The binder covers a surface of a bacterial DUF427 domain-containing protein where short strands meet helical segments and loops, and where hydrophobic side chains lie among charged ones. The binder is an antibody Fv. All structures and binding effects described here are computational estimates that await testing by experiment.

Target sequence: MKPSTGNPAPGYRKHPGHRIEAKPAKERVRVTFNGEVIADSREAIKLEESGHPAVYYLPRKDVKMDRLIRSSHRTHCPFKGDAAYFSLMNGPDNAVWTYEQPYDEMSVIKDRLAFYPGKVDSIFAARE

Starting design: VH: EVQLVQSGAEVKKPGESLKISCKGSGYTFTDYGIGWVRQMPGKGLEWMGIIFPKGGKARYSPSFQGQVTISADKSITTAYLQWSSLKASDTAMYYCARVEMKGETHIFDLWGQGTLVTVSS VL: DIVMTQTPLSSPVTLGQPASISCRSSQSLVQSNGKNQLSWLQQRPGQPPRLLIYEASKRFSGVPDRFSGSGAGTDFTLKISRVEAEDVGVYYCMQTFAEPFTFGGGTKVEIK

In silico complex, binder last:
Amino acid sequence: MKPSTGNPAPGYRKHPGHRIEAKPAKERVRVTFNGEVIADSREAIKLEESGHPAVYYLPRKDVKMDRLIRSSHRTHCPFKGDAAYFSLMNGPDNAVWTYEQPYDEMSVIKDRLAFYPGKVDSIFAARE
Amino acid sequence: EVQLVQSGAEVKKPGESLKISCKGSGYTFTDYGIGWVRQMPGKGLEWMGIIFPKGGKARYSPSFQGQVTISADKSITTAYLQWSSLKASDTAMYYCARVEMKGETHIFDLWGQGTLVTVSS
Amino acid sequence: DIVMTQTPLSSPVTLGQPASISCRSSQSLVQSNGKNQLSWLQQRPGQPPRLLIYEASKRFSGVPDRFSGSGAGTDFTLKISRVEAEDVGVYYCMQTFAEPFTFGGGTKVEIK
């Protein structure tokens, strides 16, 4: 019997040594824009990836979604899947990304939001 | 009473400038967006863009980017749609609409009466 | 851009009979919270548009219950259970899922 079909990431065929670790963050993560805290989470996933700074992926319940507006911009990662984007309502375009249909290996970040540091005031992560 | 009241009809010539207004009353103006919608004679509806007056930044449909300016003045609860140089093809009815942001949902729940702009050579 | 396709273009209806209007989007309008970002607007002759339905199926305040919306994903329907003379006009679907927001081409409801 074949295993159930999934959606495995194809990038590992070319780069079998590429490493992504996505675990619950120990830090409380707060994101500010225009002097306002627009996200505040104790439930972020910290994603660590070969050759990249760590990225925090926050659940949407901890984000002020009414400060965001979906754009038509999309990108592709062979390890994570297709990214969808949100703009800040009163700020930069495509400041926020999310994987709504990630590859199996990245299911832990599904629907979570990540912010570009250069497009918000701050992303502050601290252990409590 | 909650309403959007637009400025009156305009008859203009090509090349002239124009600024039409949309005044909101009976609600907290800065809690909502104001969208602009064009309806050319005998045609359907086209979204032109939106402003969220609290932040003051307008967002535009690509079809209208660079063609019009959307702005707001919070102190008089008024949004504006403006052309620097009108064309005959700008002849249309222009509506403003209030936009409620409920999480990821955007609701165009209140509409102005419309401003007819006629541009003829 | 998300393309919105309405059918029929015109719907002549005998007074008191039902009308049904279809709207299809070029991509899914469902958000992560399960809500479909699809609205229905009515424009009576010589009047501004009026919100009837939001989130595909939620009737806006003050809208008669003969108007109902249904559907999900890419396929949506507005129904008028018994058309009255005041229901004459053009009906538009509108997606508010992603910028730029877009409308269907409209469906004219008229009494025959």

The prefixes H: and L: mark the binder's heavy and light chains, each numbered sequentially, and target residues have no prefix. Each candidate is made from and compared with the current lead, initially the starting design.

L:S32A replaces a CDR-L1 serine that hydrogen-bonds to Arg60 and rests against Asp111. The candidate outperforms the starting design in silico and becomes the current lead. L:Ala32 touches both residues without the hydrogen bond, which suggests that a hydroxyl here does not repay the cost of shedding its water.

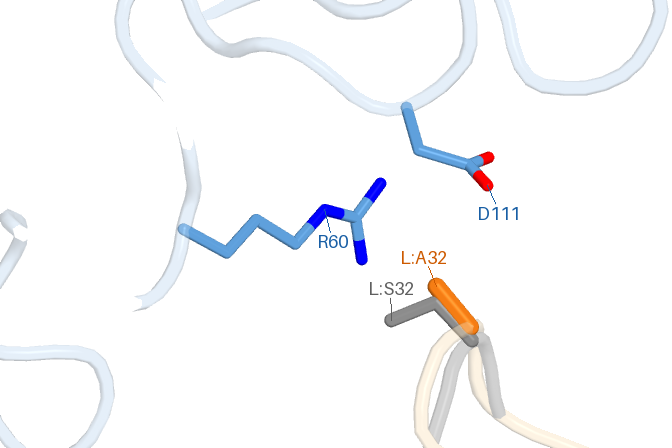
L:S32A beside Arg60 and Asp111, with the old side chain in gray, the new one in orange and target residues in blue. Here and below, any dashes link polar atoms that lie close in one sampled model; the discussion ignores those that don't recur across predictions.

In CDR-L3, L:F101R exchanges a phenylalanine that lies against Ile69 for arginine. Predicted affinity is far lower, and L:Phe101 stays. No reliable binding arrangement emerges, so the new contacts are unknown, but a charged group is probably a poor partner for the hydrophobic isoleucine.

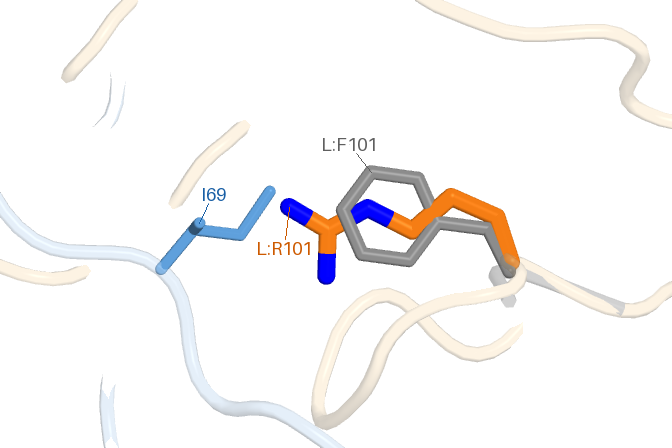
L:F101R with Ile69, superimposed on the pose of the current lead.

H:K57N/L:F97W alters a CDR-H2 lysine that contacts Asn90 and Gly91, together with a CDR-L3 phenylalanine that leans on Arg70. The result is a large predicted loss, and neither replacement is kept. The complex cannot be modelled with confidence. The bulkier indole may not fit beside Arg70, although this pair alone cannot assign the loss to either position.

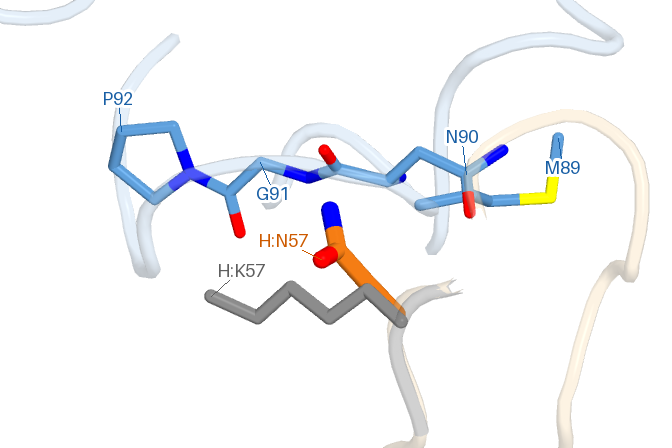
H:K57N with the Met89 to Pro92 loop, overlaid on the pose of the current lead.

L:E99L acts on a CDR-L3 glutamate that touches Ile69 and shares a main-chain hydrogen bond with Arg70. This candidate is predicted to bind more tightly and is carried forward. L:Leu99 keeps both interactions, and its nonpolar side chain plausibly suits Ile69 better than a carboxylate does. Elsewhere, H:His106 meets Ile69, H:Lys57 loses its packing against Asn90, and H:Arg59 trades its contacts with Ile69 and Ser87 for hydrogen bonds to the backbone of Leu88 and Gly91. These rearrangements may also contribute.

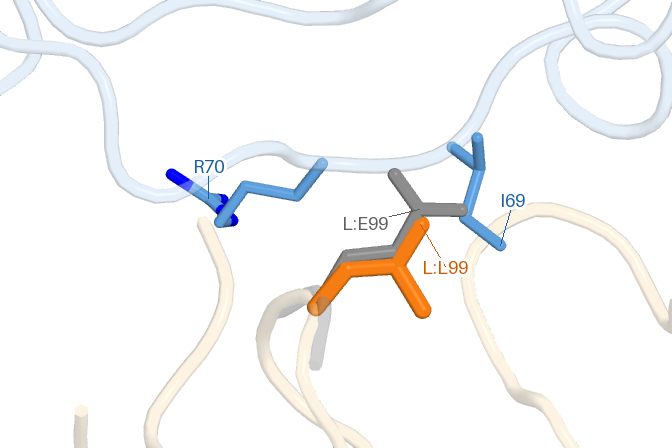
L:E99L next to Ile69 and Arg70.

H:R59K/L:A98Q changes both chains. H:Arg59, in CDR-H2, forms a salt bridge with Asp93 and hydrogen-bonds to the backbone of Leu88, Met89 and Gly91, while L:Ala98, in CDR-L3, touches Arg70. Predicted affinity is higher, and both replacements enter the current lead. H:Lys59 preserves the salt bridge and the bonds to Leu88 and Gly91, but simply rests against Met89. L:Gln98 still touches Arg70 and now reaches Ser72 and hydrogen-bonds to Arg74. H:Lys57 and L:Phe101 also settle against Asn90 and Ile69, respectively, while H:Phe52 parts from Ile69. The glutamine's longer reach is a plausible cause, though this comparison does not separate the two replacements.

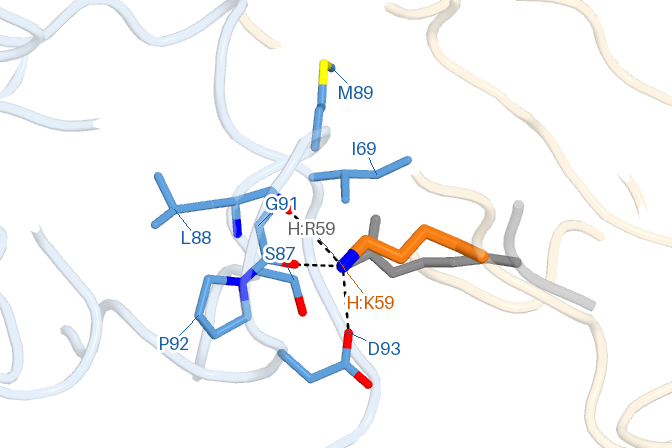
H:R59K among Ile69, Ser87, Leu88, Met89, Gly91, Pro92 and Asp93.

H:F52Y adds a hydroxyl to the CDR-H2 ring that sits against Met89. The candidate underperforms in silico and is set aside. H:Tyr52 still contacts Met89, but the binder shifts on the target and the backbone of H:Gly55 loses its hydrogen bond to Asn90. Accommodating the hydroxyl may displace the loop.

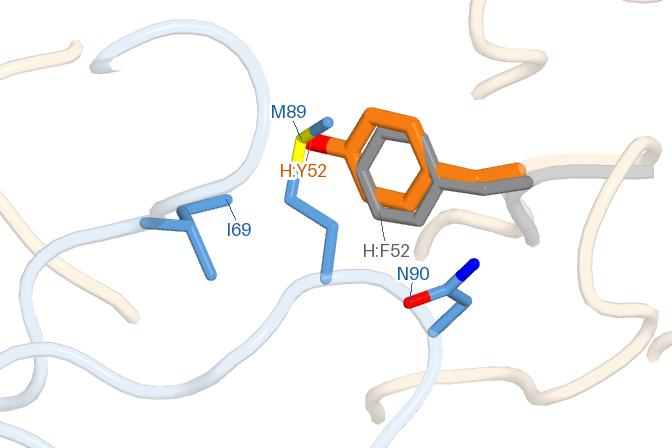
H:F52Y with Ile69, Met89 and Asn90.

H:K57N, now on its own, shortens and neutralizes the side chain lying against Asn90. Predicted affinity is essentially unchanged, so the lysine remains. H:Asn57 keeps that contact, and L:Gln31 gains a hydrogen bond to Arg70. A positive charge appears dispensable here. This points to L:F97W, or the combination, as the source of the earlier large loss, although the surrounding sequence has since changed.

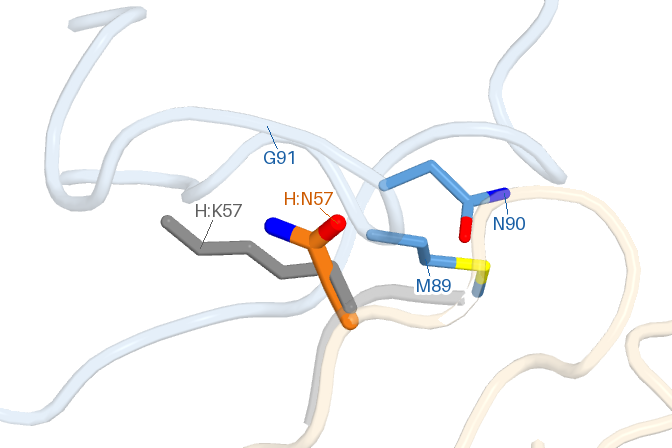
H:K57N alongside Met89, Asn90 and Gly91.

L:F97Y puts tyrosine in place of the phenylalanine resting on Arg70. The candidate performs about as well as the current lead in silico and is not adopted. L:Tyr97 retains the packing and adds a hydrogen bond to Arg70, which may do little more than replace bonds that both groups would make with water.

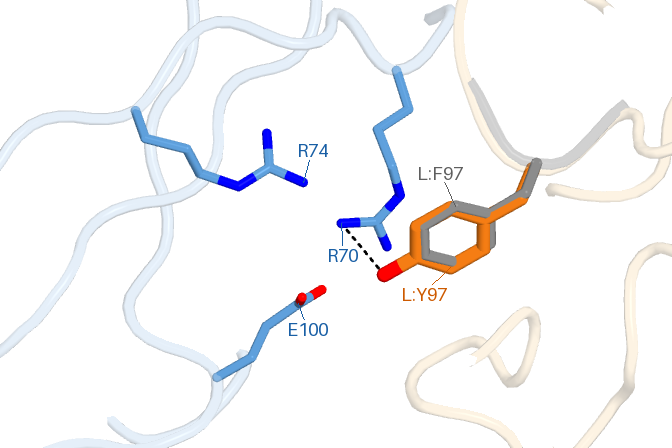
L:F97Y near Arg70, Arg74 and Glu100.

In CDR-H3, H:E104G removes a side chain that forms a salt bridge with Arg60 and contacts Met65. The variant is predicted to bind more weakly, and the glutamate is retained. H:Gly104 makes no persistent contact with the target. Losing the charge pair and the packing is the likely cause, perhaps compounded by a more flexible loop.

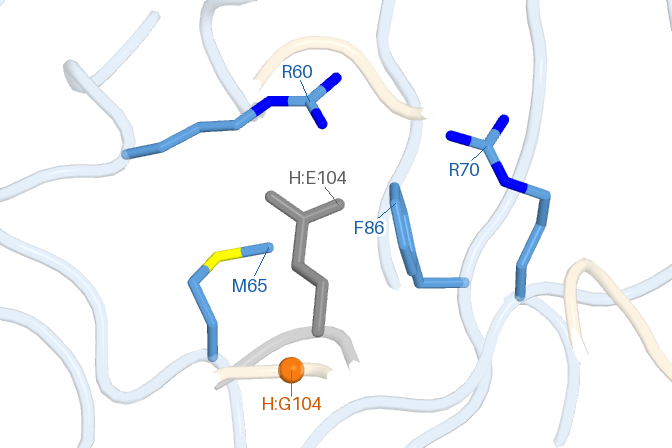
H:E104G with Arg60, Met65, Arg70 and Phe86.

H:G56Y places a large ring on a CDR-H2 glycine whose backbone hydrogen-bonds to Asn90. There is no clear predicted gain or loss, and the current lead stands. H:Tyr56 keeps the backbone bond, while the neighboring bond to Asn90 passes from H:Gly55 to H:Pro53, and H:Phe52 and H:Lys59 come to touch Ile69. The ring itself finds no partner on the target, which may explain its lack of effect.

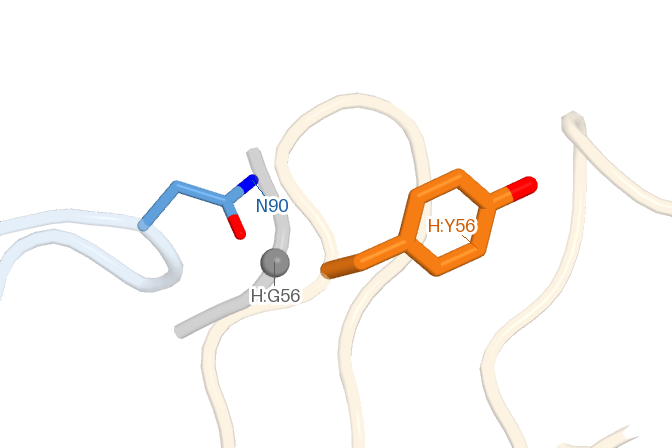
H:G56Y beside Asn90.

H:G103H introduces histidine at a CDR-H3 glycine that only grazes Met65 and Asp66. A predicted loss follows, and the replacement is dropped. H:His103 establishes no lasting target contact, and L:Phe101 loses its hold on Ile69. A side chain here may disturb a loop shape that glycine allows.

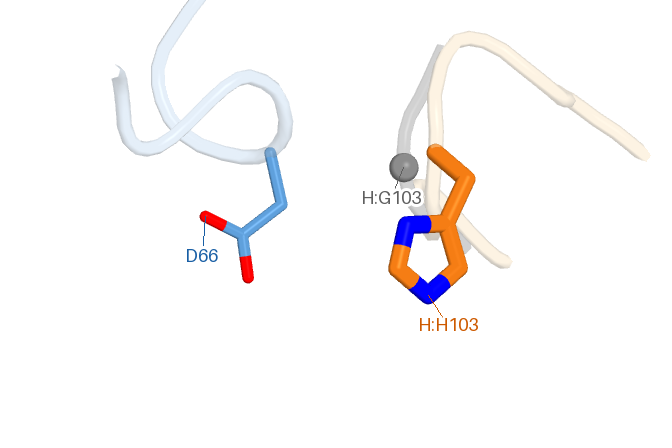
H:G103H near Asp66.

H:G103Y puts tyrosine at the same glycine, on the fringe of Met65 and Asp66. Predicted affinity is lower, so H:Gly103 stays. The tyrosine merely brushes those residues, and H:His106 leaves Ile69, although L:Leu99 gains a main-chain hydrogen bond with Ser72. Both rings tried here coincide with lost packing at Ile69, consistent with an indirect effect through loop conformation.

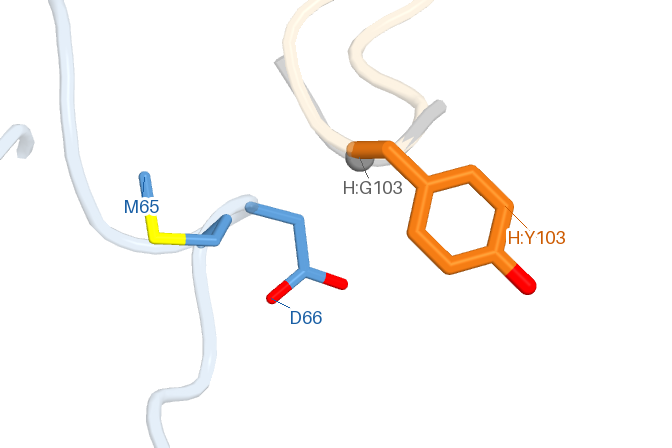
H:G103Y with Met65 and Asp66.

H:H106F swaps the CDR-H3 histidine that contacts Ile69 for a nonpolar ring. The candidate is level with the current lead in silico and is not carried forward. H:Phe106 touches Met89 as well as Ile69, and L:Gln31 hydrogen-bonds to Arg70. The contacts do not explain why these additions bring no benefit.

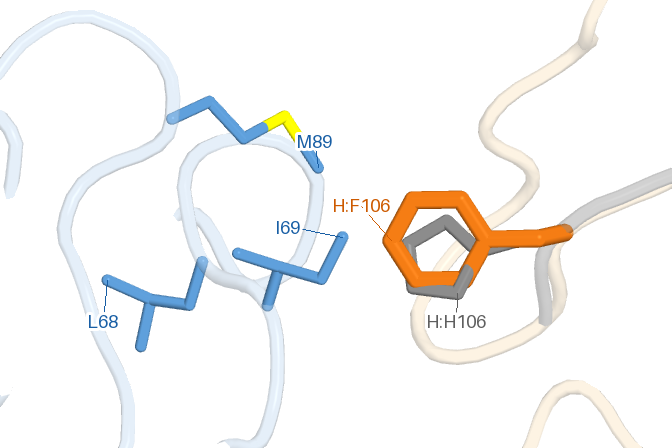
H:H106F among Leu68, Ile69 and Met89.

L:A32V enlarges the CDR-L1 alanine, which in the current lead touches Asp111. Predicted binding is about the same, and alanine is kept. L:Val32 reaches Arg60 and Glu100 in addition to Asp111, but all are charged and probably offer little reward for extra hydrocarbon.

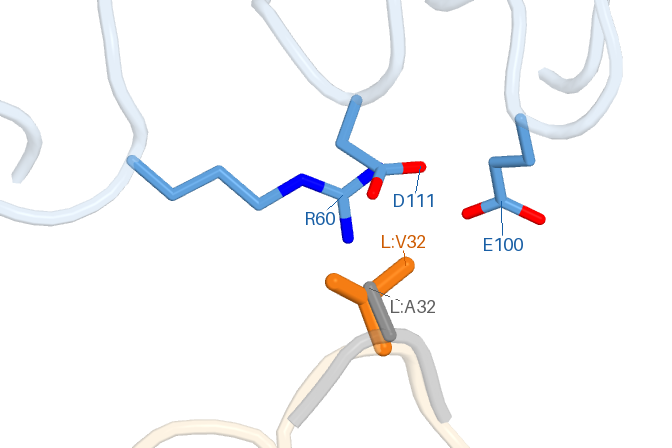
L:A32V with Arg60, Glu100 and Asp111.

H:K59R restores arginine where lysine pairs with Asp93, touches Met89 and bonds to the backbone of Leu88 and Gly91. Predicted affinity hardly moves, and the lysine stays. H:Arg59 keeps the salt bridge and those bonds and adds one to the Met89 backbone, while L:Phe101 loses contact with Ile69. Since either basic residue serves, the earlier gain from H:R59K/L:A98Q most likely comes from the glutamine.

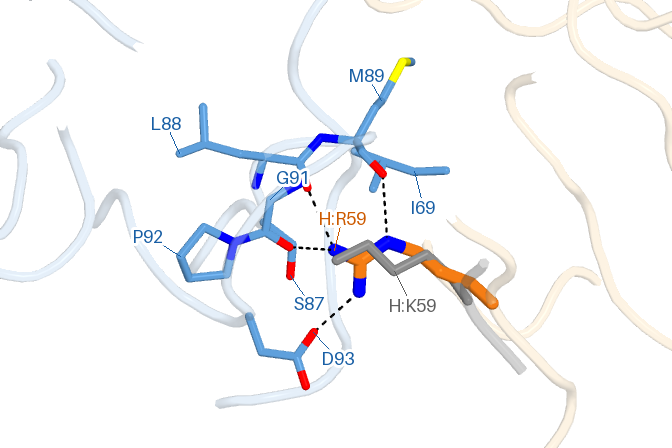
H:K59R surrounded by Ile69, Ser87, Leu88, Met89, Gly91, Pro92 and Asp93.

The best design overall carries H:R59K/L:S32A/L:A98Q/L:E99L. It outperforms the starting design in silico by a wide margin, and its interface is modelled with confidence.

Final design: VH: EVQLVQSGAEVKKPGESLKISCKGSGYTFTDYGIGWVRQMPGKGLEWMGIIFPKGGKAKYSPSFQGQVTISADKSITTAYLQWSSLKASDTAMYYCARVEMKGETHIFDLWGQGTLVTVSS VL: DIVMTQTPLSSPVTLGQPASISCRSSQSLVQANGKNQLSWLQQRPGQPPRLLIYEASKRFSGVPDRFSGSGAGTDFTLKISRVEAEDVGVYYCMQTFQLPFTFGGGTKVEIK

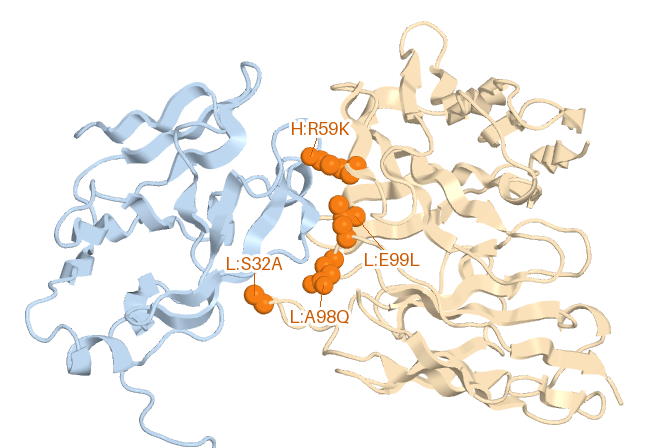
The whole final complex, with the target in pale blue, the binder in pale orange and the side chains that differ from the start as orange spheres.

For this target, the predictions favor nonpolar cover over Ile69 and Met89, bordered by well-placed polar groups. Ile69 is served by leucine at L:99, phenylalanine at L:101 and histidine or phenylalanine at H:106. Met89 is covered by phenylalanine at H:52 and by H:Met101, which is not varied. Around this center, they favor glutamate at H:104 for Arg60, lysine or arginine at H:59 for Asp93 and the adjoining backbone, and glutamine at L:98 to reach Ser72 and Arg74. Alanine or valine suits L:32, and phenylalanine or tyrosine at L:97 suits Arg70.

The predictions argue against arginine at L:101, tyrosine at H:52, large rings in place of H:Gly103 and removal of the H:Glu104 side chain. With less certainty, they also disfavor tryptophan at L:97. Added bulk at H:56 and extra contacts from L:32, L:97 or H:106 are tolerated, but more contacts do not by themselves raise predicted affinity.